The target was an S26 family signal peptidase from the Terrabacteria group.

Target sequence: MTDRIENVLASEGLFVNTTAGVSMWPMLRDRRDVIVIRPLRDGERLKIGDVPLYRDGDRYVLHRVVGVHDGWYAIRGDNCLPTERVPNDRILGVLCEFHRGARRVNVESRGYRMYWRFWLAVWPVRKLWKLVHGGLLGLRP

Starting nanobody, numbered sequentially along the chain: QVQLQESGGGLVQAGGSLRLSCAASGSVENPIFMTWYRQAPGKQREWVATMLSSGIKYYASSVEGRFTLSRDNAKNTVYLQMNSLKPEDTAVYYCNLITEDGEYWGQGTQVTVSS

Here is the predicted structure of the unmutated complex.
Amino acid sequence: MTDRIENVLASEGLFVNTTAGVSMWPMLRDRRDVIVIRPLRDGERLKIGDVPLYRDGDRYVLHRVVGVHDGWYAIRGDNCLPTERVPNDRILGVLCEFHRGARRVNVESRGYRMYWRFWLAVWPVRKLWKLVHGGLLGLRP
Amino acid sequence: QVQLQESGGGLVQAGGSLRLSCAASGSVENPIFMTWYRQAPGKQREWVATMLSSGIKYYASSVEGRFTLSRDNAKNTVYLQMNSLKPEDTAVYYCNLITEDGEYWGQGTQVTVSS
């Protein structure tokens, strides 16, 4: 497949695929779950908790906004330690729903909102746990 | 090992209909979704429609309302019903299957819509 995701979003208004890796675990499992990405609306600004698709060199990355700043976002994978600074112009689209197995989840649902708010709230504990254990052994969910 | 075979292409006048089939042979393990793409001469391959293993369907805006996905699980076949065909739908149509184990492509079937 040689199509760039930017072209699909611009022409068709939607991008549907699986994800690779475990950076958004526990929400998304490696190559099992399905993401649905839409383009940003004119003038739309992302909020904390949104999950944009953005370009990092030759890669596409799908991680969560953890901070909103003038001209850029602080973004971190749900299962990652590093927080990245991502300029507004690198944002290609935003997650609007996903399928965890047979379960369809709309990102505006209350249950999903409770999940990511909880997940972000416990970040200090998760960070400490990963620093103590992740440096010596691979992490398994 | 999975092999995909598209069929149902051909020549049709504008406004007409065709039904494409994508039949999977072999043992399909842990399917996630099947996608139709199309590629016209001199253009990039473009996404047409996707059916998840759950049966949920997504369509490109250019075909929504005109194309319909369906499937027959007993035959391991996904269908693309194409109605109200336009000359700009002329392309080679490919089916693509994503499983937990890998990605599989069919060989393509030509659809030509004459004005």

All structures and outcomes here came from computer prediction, not measurement, and real binding may differ.

The first step changed the binder's phenylalanine 33 to threonine, leucine 52 to histidine and isoleucine 56 to valine, and gave a far poorer predicted binder. In CDR1, Phe33 had rested on target Asn17, while in CDR2, Leu52 had covered target Val34 and His99, and Ile56 target His99 and Arg104. The variant could not be placed reliably, and no single mutation could be blamed.

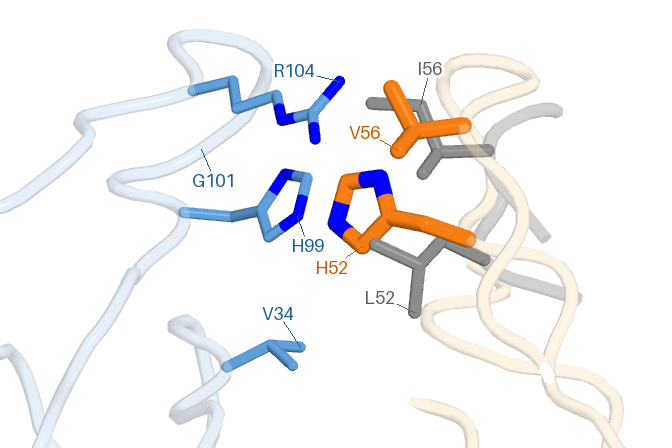
Leucine 52 to histidine and isoleucine 56 to valine near target Val34, His99 and Arg104, with old side chains gray, new ones orange and target residues blue. These views use one predicted model apiece and draw its polar contacts as dashes; a bond that most other predictions lack is treated as absent in the text.

Phenylalanine 33 to methionine, alone, had a positive predicted effect and became the working design. Both side chains lay against target Asn17, so the contacts did not explain the gain, though a flexible chain may have fitted more easily than a rigid ring.

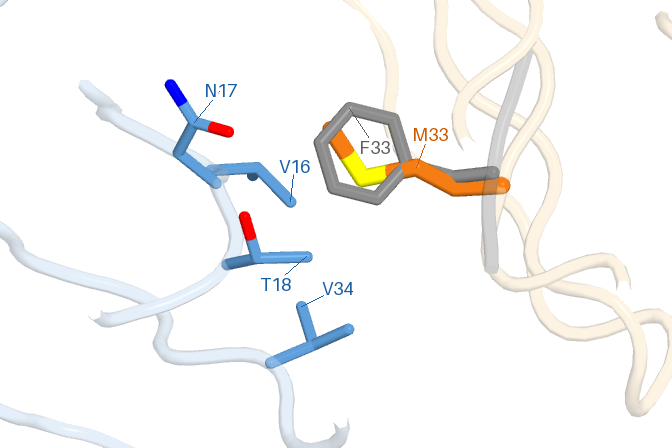
Phenylalanine 33 to methionine beside target Val16, Asn17 and Thr18.

Next came methionine 33 to leucine with tyrosine 58 to alanine, a much poorer predicted binder. In CDR2, Tyr58 had packed against target Val16, Val36 and Glu97 and hydrogen-bonded to Glu97 and His99. Alanine could do little of this, which plausibly explained the uncertain docking, although Leu33 may have contributed.

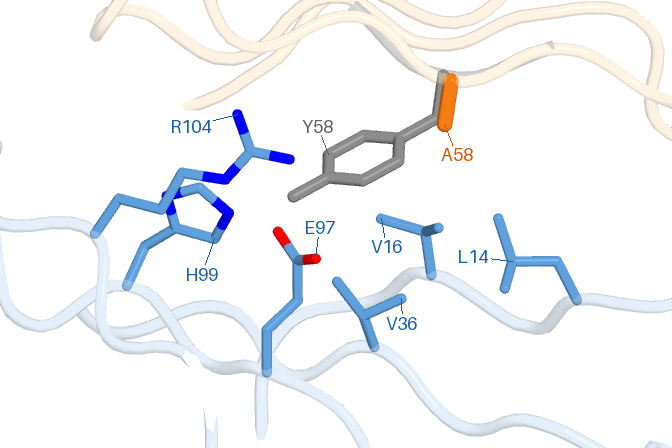
Tyrosine 58 to alanine, overlaid on the earlier pose, near target Val16, Val36, Glu97 and His99.

For isoleucine 32 to aspartate, the predicted effect was strongly negative. This CDR1 residue had leaned on target Thr18 and Arg32. Despite the prospect of pairing with the arginine, no dependable pose emerged, suggesting that the site needed nonpolar bulk more than charge.

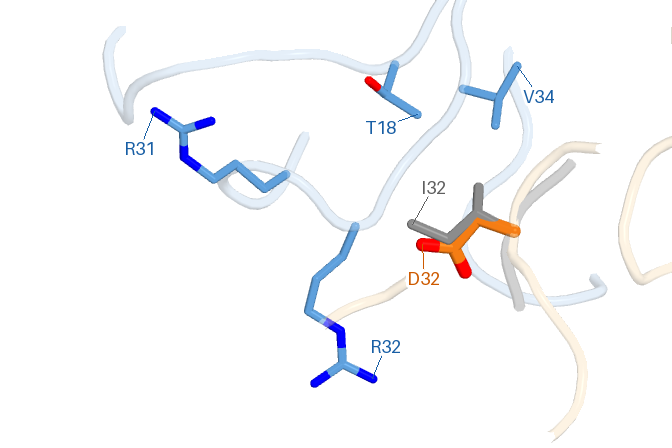
Isoleucine 32 to aspartate near target Thr18, Arg31 and Arg32.

Tyrosine 58 to glutamine made a far poorer predicted binder, with no settled position on the target. Glutamine could still offer hydrogen bonds, so the ring's reach and its cover of target Val16 and Val36 probably mattered too.

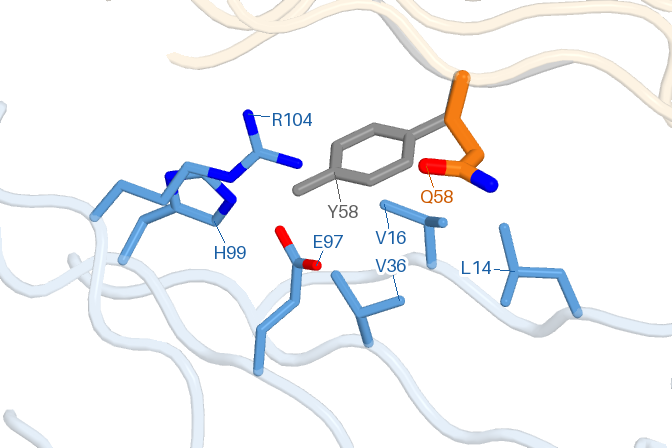
Tyrosine 58 to glutamine, set on the earlier pose, facing target Val16, Val36, Glu97 and His99.

The following step combined isoleucine 32 to valine, tyrosine 58 to glycine and isoleucine 98 to methionine, and its predicted effect was sharply negative. Ile98, in CDR3, had only grazed target Asn17 and Thr18. Removing the entire Tyr58 side chain was the likeliest reason the placement became unreliable.

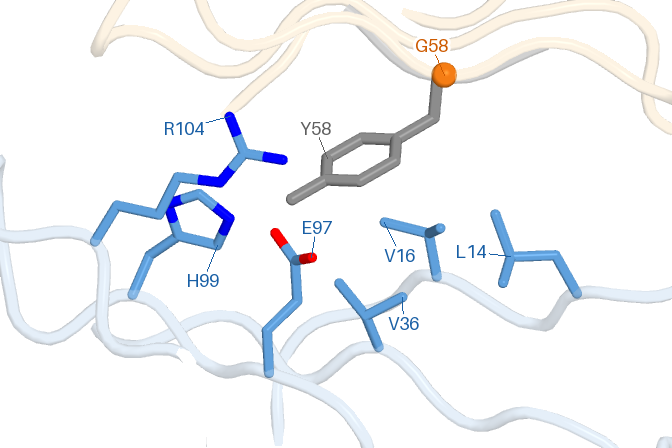
Tyrosine 58 to glycine, superposed on the earlier pose, with target Val16, Val36, Glu97 and His99.

Threonine 50 to phenylalanine with leucine 52 to tryptophan also yielded a much poorer predicted binder. In CDR2, Thr50 had just brushed target Val16, and Leu52 already sat against target Val34 and His99. Two large rings may have crowded this surface, but no trustworthy pose was available to show it.

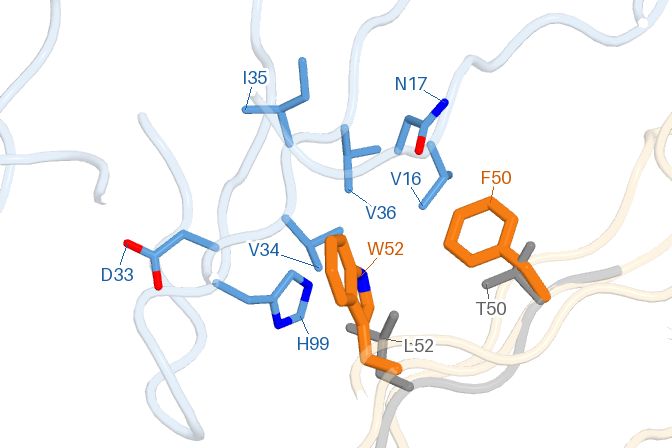
Threonine 50 to phenylalanine and leucine 52 to tryptophan, laid on the earlier pose, near target Val16, Val34 and His99.

Isoleucine 32 to valine by itself had essentially no predicted effect. Valine still reached target Thr18 and Arg32, although framework Trp47 lost touch with target Leu14, and framework Ser61 and Ser62 lost hydrogen bonds to target Glu12. The working design kept Ile32.

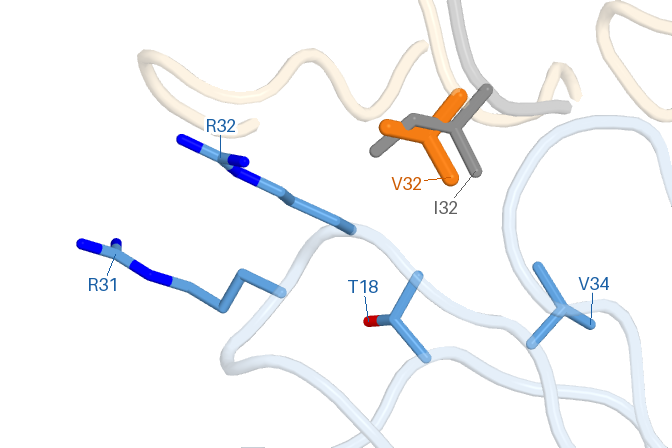
Isoleucine 32 to valine beside target Thr18 and Arg32.

With leucine 52 to methionine, predicted binding was again about the same. Methionine covered target Val34 and His99 as leucine had, and the binder's Tyr58 gained packing on that histidine. The two similarly sized side chains seemed interchangeable, and Leu52 stayed.

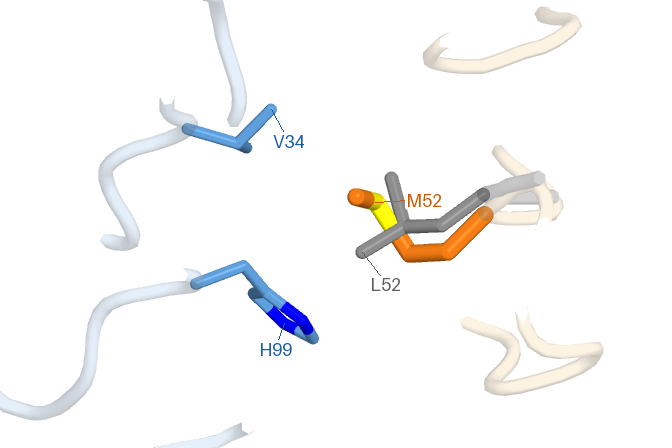
Leucine 52 to methionine next to target Val34 and His99.

Methionine 33 to isoleucine, tyrosine 58 to glutamate and glutamate 100 to arginine together had a large negative predicted effect. The pose was uncertain, but two charge conflicts were plausible: the binder's Glu58 would have faced target Glu97, and its Arg100, in CDR3, target Arg31 and Arg32, which Glu100 had lightly touched.

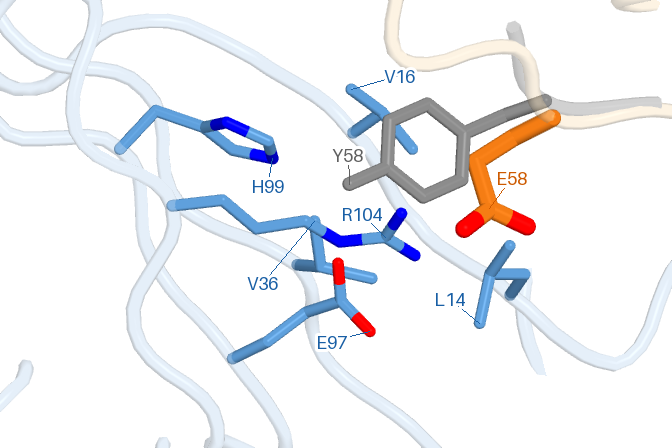
Tyrosine 58 to glutamate, placed on the earlier pose, near target Val16, Glu97 and His99.

Pairing isoleucine 32 to methionine with isoleucine 56 to phenylalanine left a roughly equal predicted binder. Met32 extended beyond target Thr18 and Arg32 to Arg31 and Asp33, Phe56 stayed on target His99 and Arg104, and the binder's Ser54 met target Ala102. The broader contact brought no evident benefit, and neither mutation was kept.

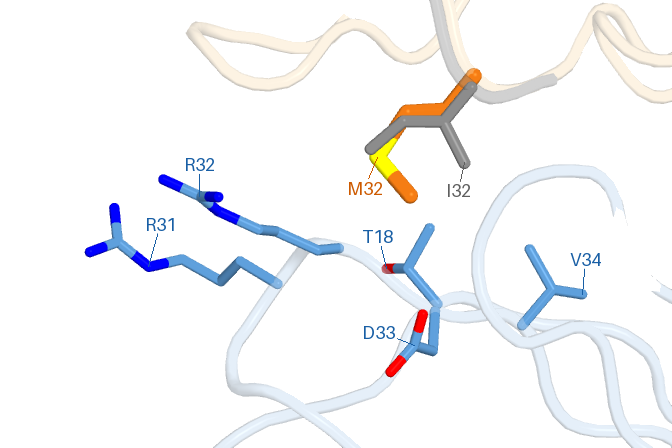
Isoleucine 32 to methionine among target Thr18, Arg31, Arg32 and Asp33.

The predicted effect of tyrosine 58 to valine with isoleucine 98 to phenylalanine was heavily negative, and the docking was unresolved. Valine was nonpolar but too short to replace the ring and unable to bond to target Glu97 or His99. The share owed to Phe98 was unknown.

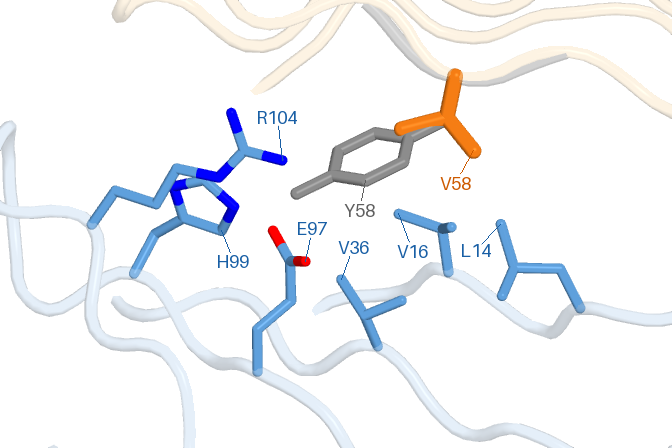
Tyrosine 58 to valine, overlaid on the earlier pose, with target Val16, Val36, Glu97 and His99.

Isoleucine 98 to asparagine with glutamate 100 to tryptophan produced a better predicted binder, and both entered the working design. Where the old side chains had made glancing contact, Asn98 settled on target Thr18 and Trp100 on target Arg32, and the binder's Met33 now reached Thr18 too. An indole suits the flat, charged end of an arginine, although the gain belonged to the pair.

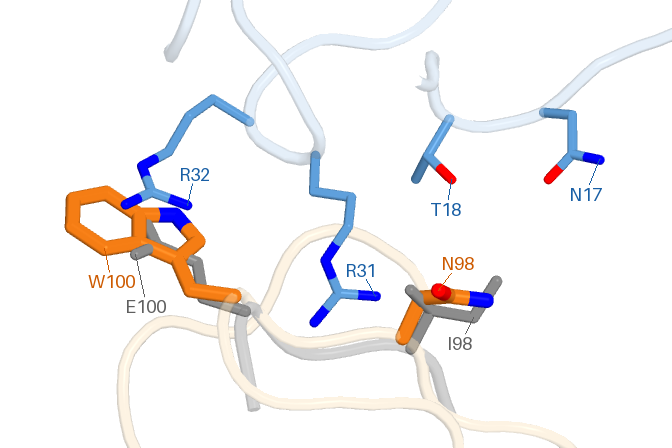
Isoleucine 98 to asparagine and glutamate 100 to tryptophan near target Thr18 and Arg32.

Changing methionine 33 to tyrosine and tryptophan 100 back to glutamate had a strongly negative predicted effect. Tyr33 kept the packing on target Asn17 and Thr18, hydrogen-bonded to Asn17 and reached Val34, while Glu100 still lay on target Arg32. However, the binder's Arg45, Tyr58 and Asn98 lost their respective contacts with target Met1, Leu14 and Thr18. The rigid ring may have shifted the binder, or the indole may have been missed.

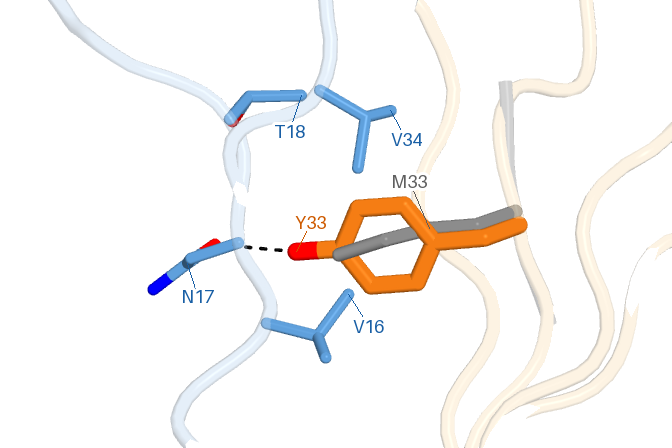
Methionine 33 to tyrosine beside target Asn17, Thr18 and Val34.

Leucine 52 to histidine, serine 53 to tyrosine and isoleucine 56 to valine gave a better predicted binder, which became the working design. His52 retained the packing on target Val34 and His99 and added hydrogen bonds to His99 and the Gly101 backbone. Ser53 had lacked a steady partner, whereas Tyr53 lay over target Gly101 and Ala102 and bonded to the Ala102 backbone. Val56 kept isoleucine's contacts. The binder's Met33 and Thr50 gained packing on target Val34 and Val16 respectively, while its Arg45 left target Met1.

Engaging the target loop probably drove the gain. Since His52 and Val56 had also appeared in the first step, that loss now pointed toward Thr33, unless they depended on Tyr53 or the other mutations adopted since.

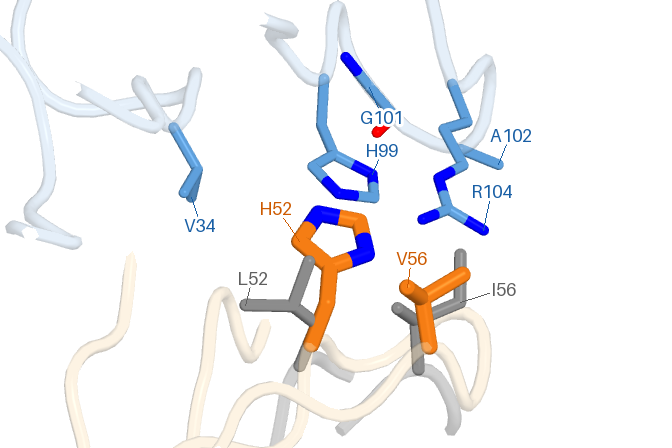
Leucine 52 to histidine and isoleucine 56 to valine near target Val34, His99, Gly101 and Arg104.

Methionine 33 to serine with serine 54 to aspartate was a far poorer predicted binder that could not be docked with confidence. Serine was probably too small to span target Asn17, Thr18 and Val34. Ser54 had only skimmed target His99 and Ala102, and the effect of a charge there could not be separated out.

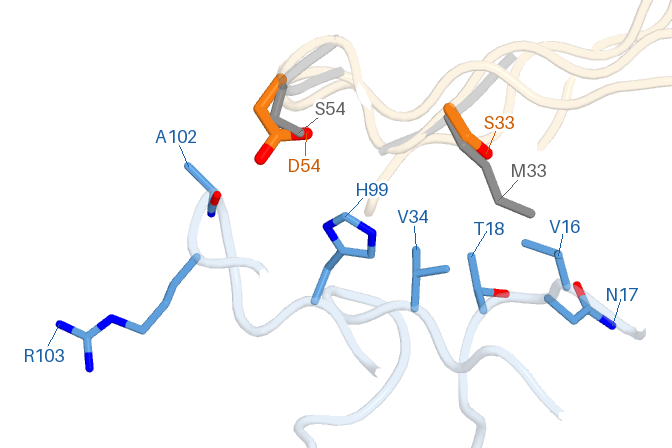
Methionine 33 to serine and serine 54 to aspartate, set on the earlier pose, near target Asn17, Val34, His99 and Ala102.

For tyrosine 53 to glycine with threonine 99 to asparagine, the predicted effect was strongly negative, again without a reliable pose. Glycine removed the ring over target Gly101 and Ala102 and may have loosened CDR2. In CDR3, Thr99 had made a backbone hydrogen bond to target Arg31, which asparagine could in principle have kept.

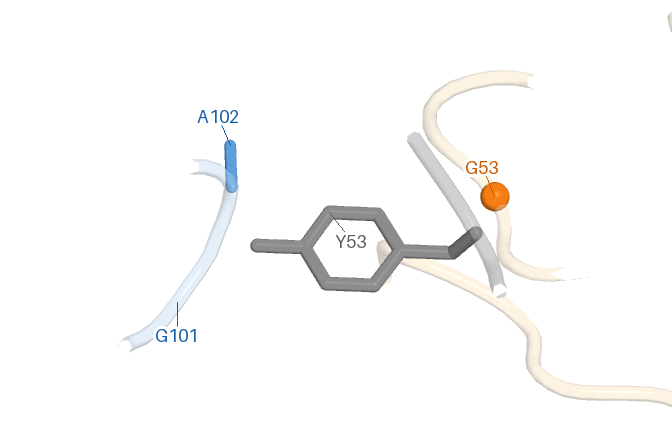
Tyrosine 53 to glycine, superposed on the earlier pose, beside target Gly101 and Ala102.

The best design overall carried Met33, His52, Tyr53, Val56, Asn98 and Trp100. It was a far better predicted binder than the start, with a confidently modelled interface.

Final sequence: QVQLQESGGGLVQAGGSLRLSCAASGSVENPIMMTWYRQAPGKQREWVATMHYSGVKYYASSVEGRFTLSRDNAKNTVYLQMNSLKPEDTAVYYCNLNTWDGEYWGQGTQVTVSS

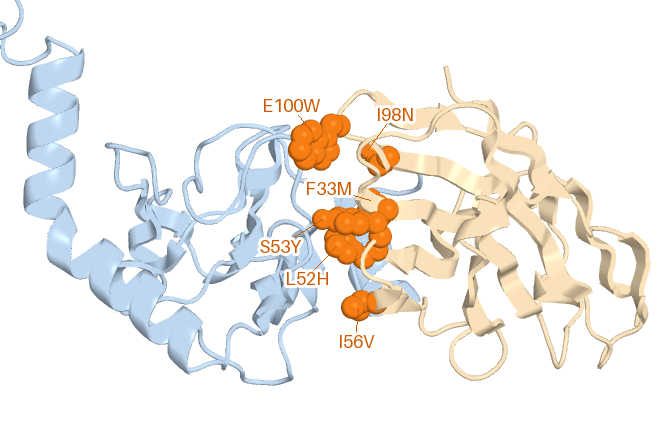
The final complex, with the target pale blue, the binder pale orange and side chains differing from the start as orange spheres.

Against this target, the predictions favored above all a tyrosine at binder position 58, covering target Val16 and Val36 and bonding to Glu97 and His99. Every variant lacking it fared far worse. They also favored methionine at binder position 33 over target Asn17, Thr18 and Val34, and a nonpolar side chain at binder position 32. His52 with Tyr53 suited the target's His99 to Ala102 stretch, and Asn98 with Trp100 suited target Thr18 and Arg32. Binder position 56 accepted several hydrophobic sizes, and the untouched framework Trp47, Ser61 and Ser62 held the region around target Glu12.

The predictions argued against aspartate at binder position 32. Less certainly, because these came in combinations, they disfavored small polar residues at 33, paired large rings at 50 and 52, glycine at 53 and positive charge at 100.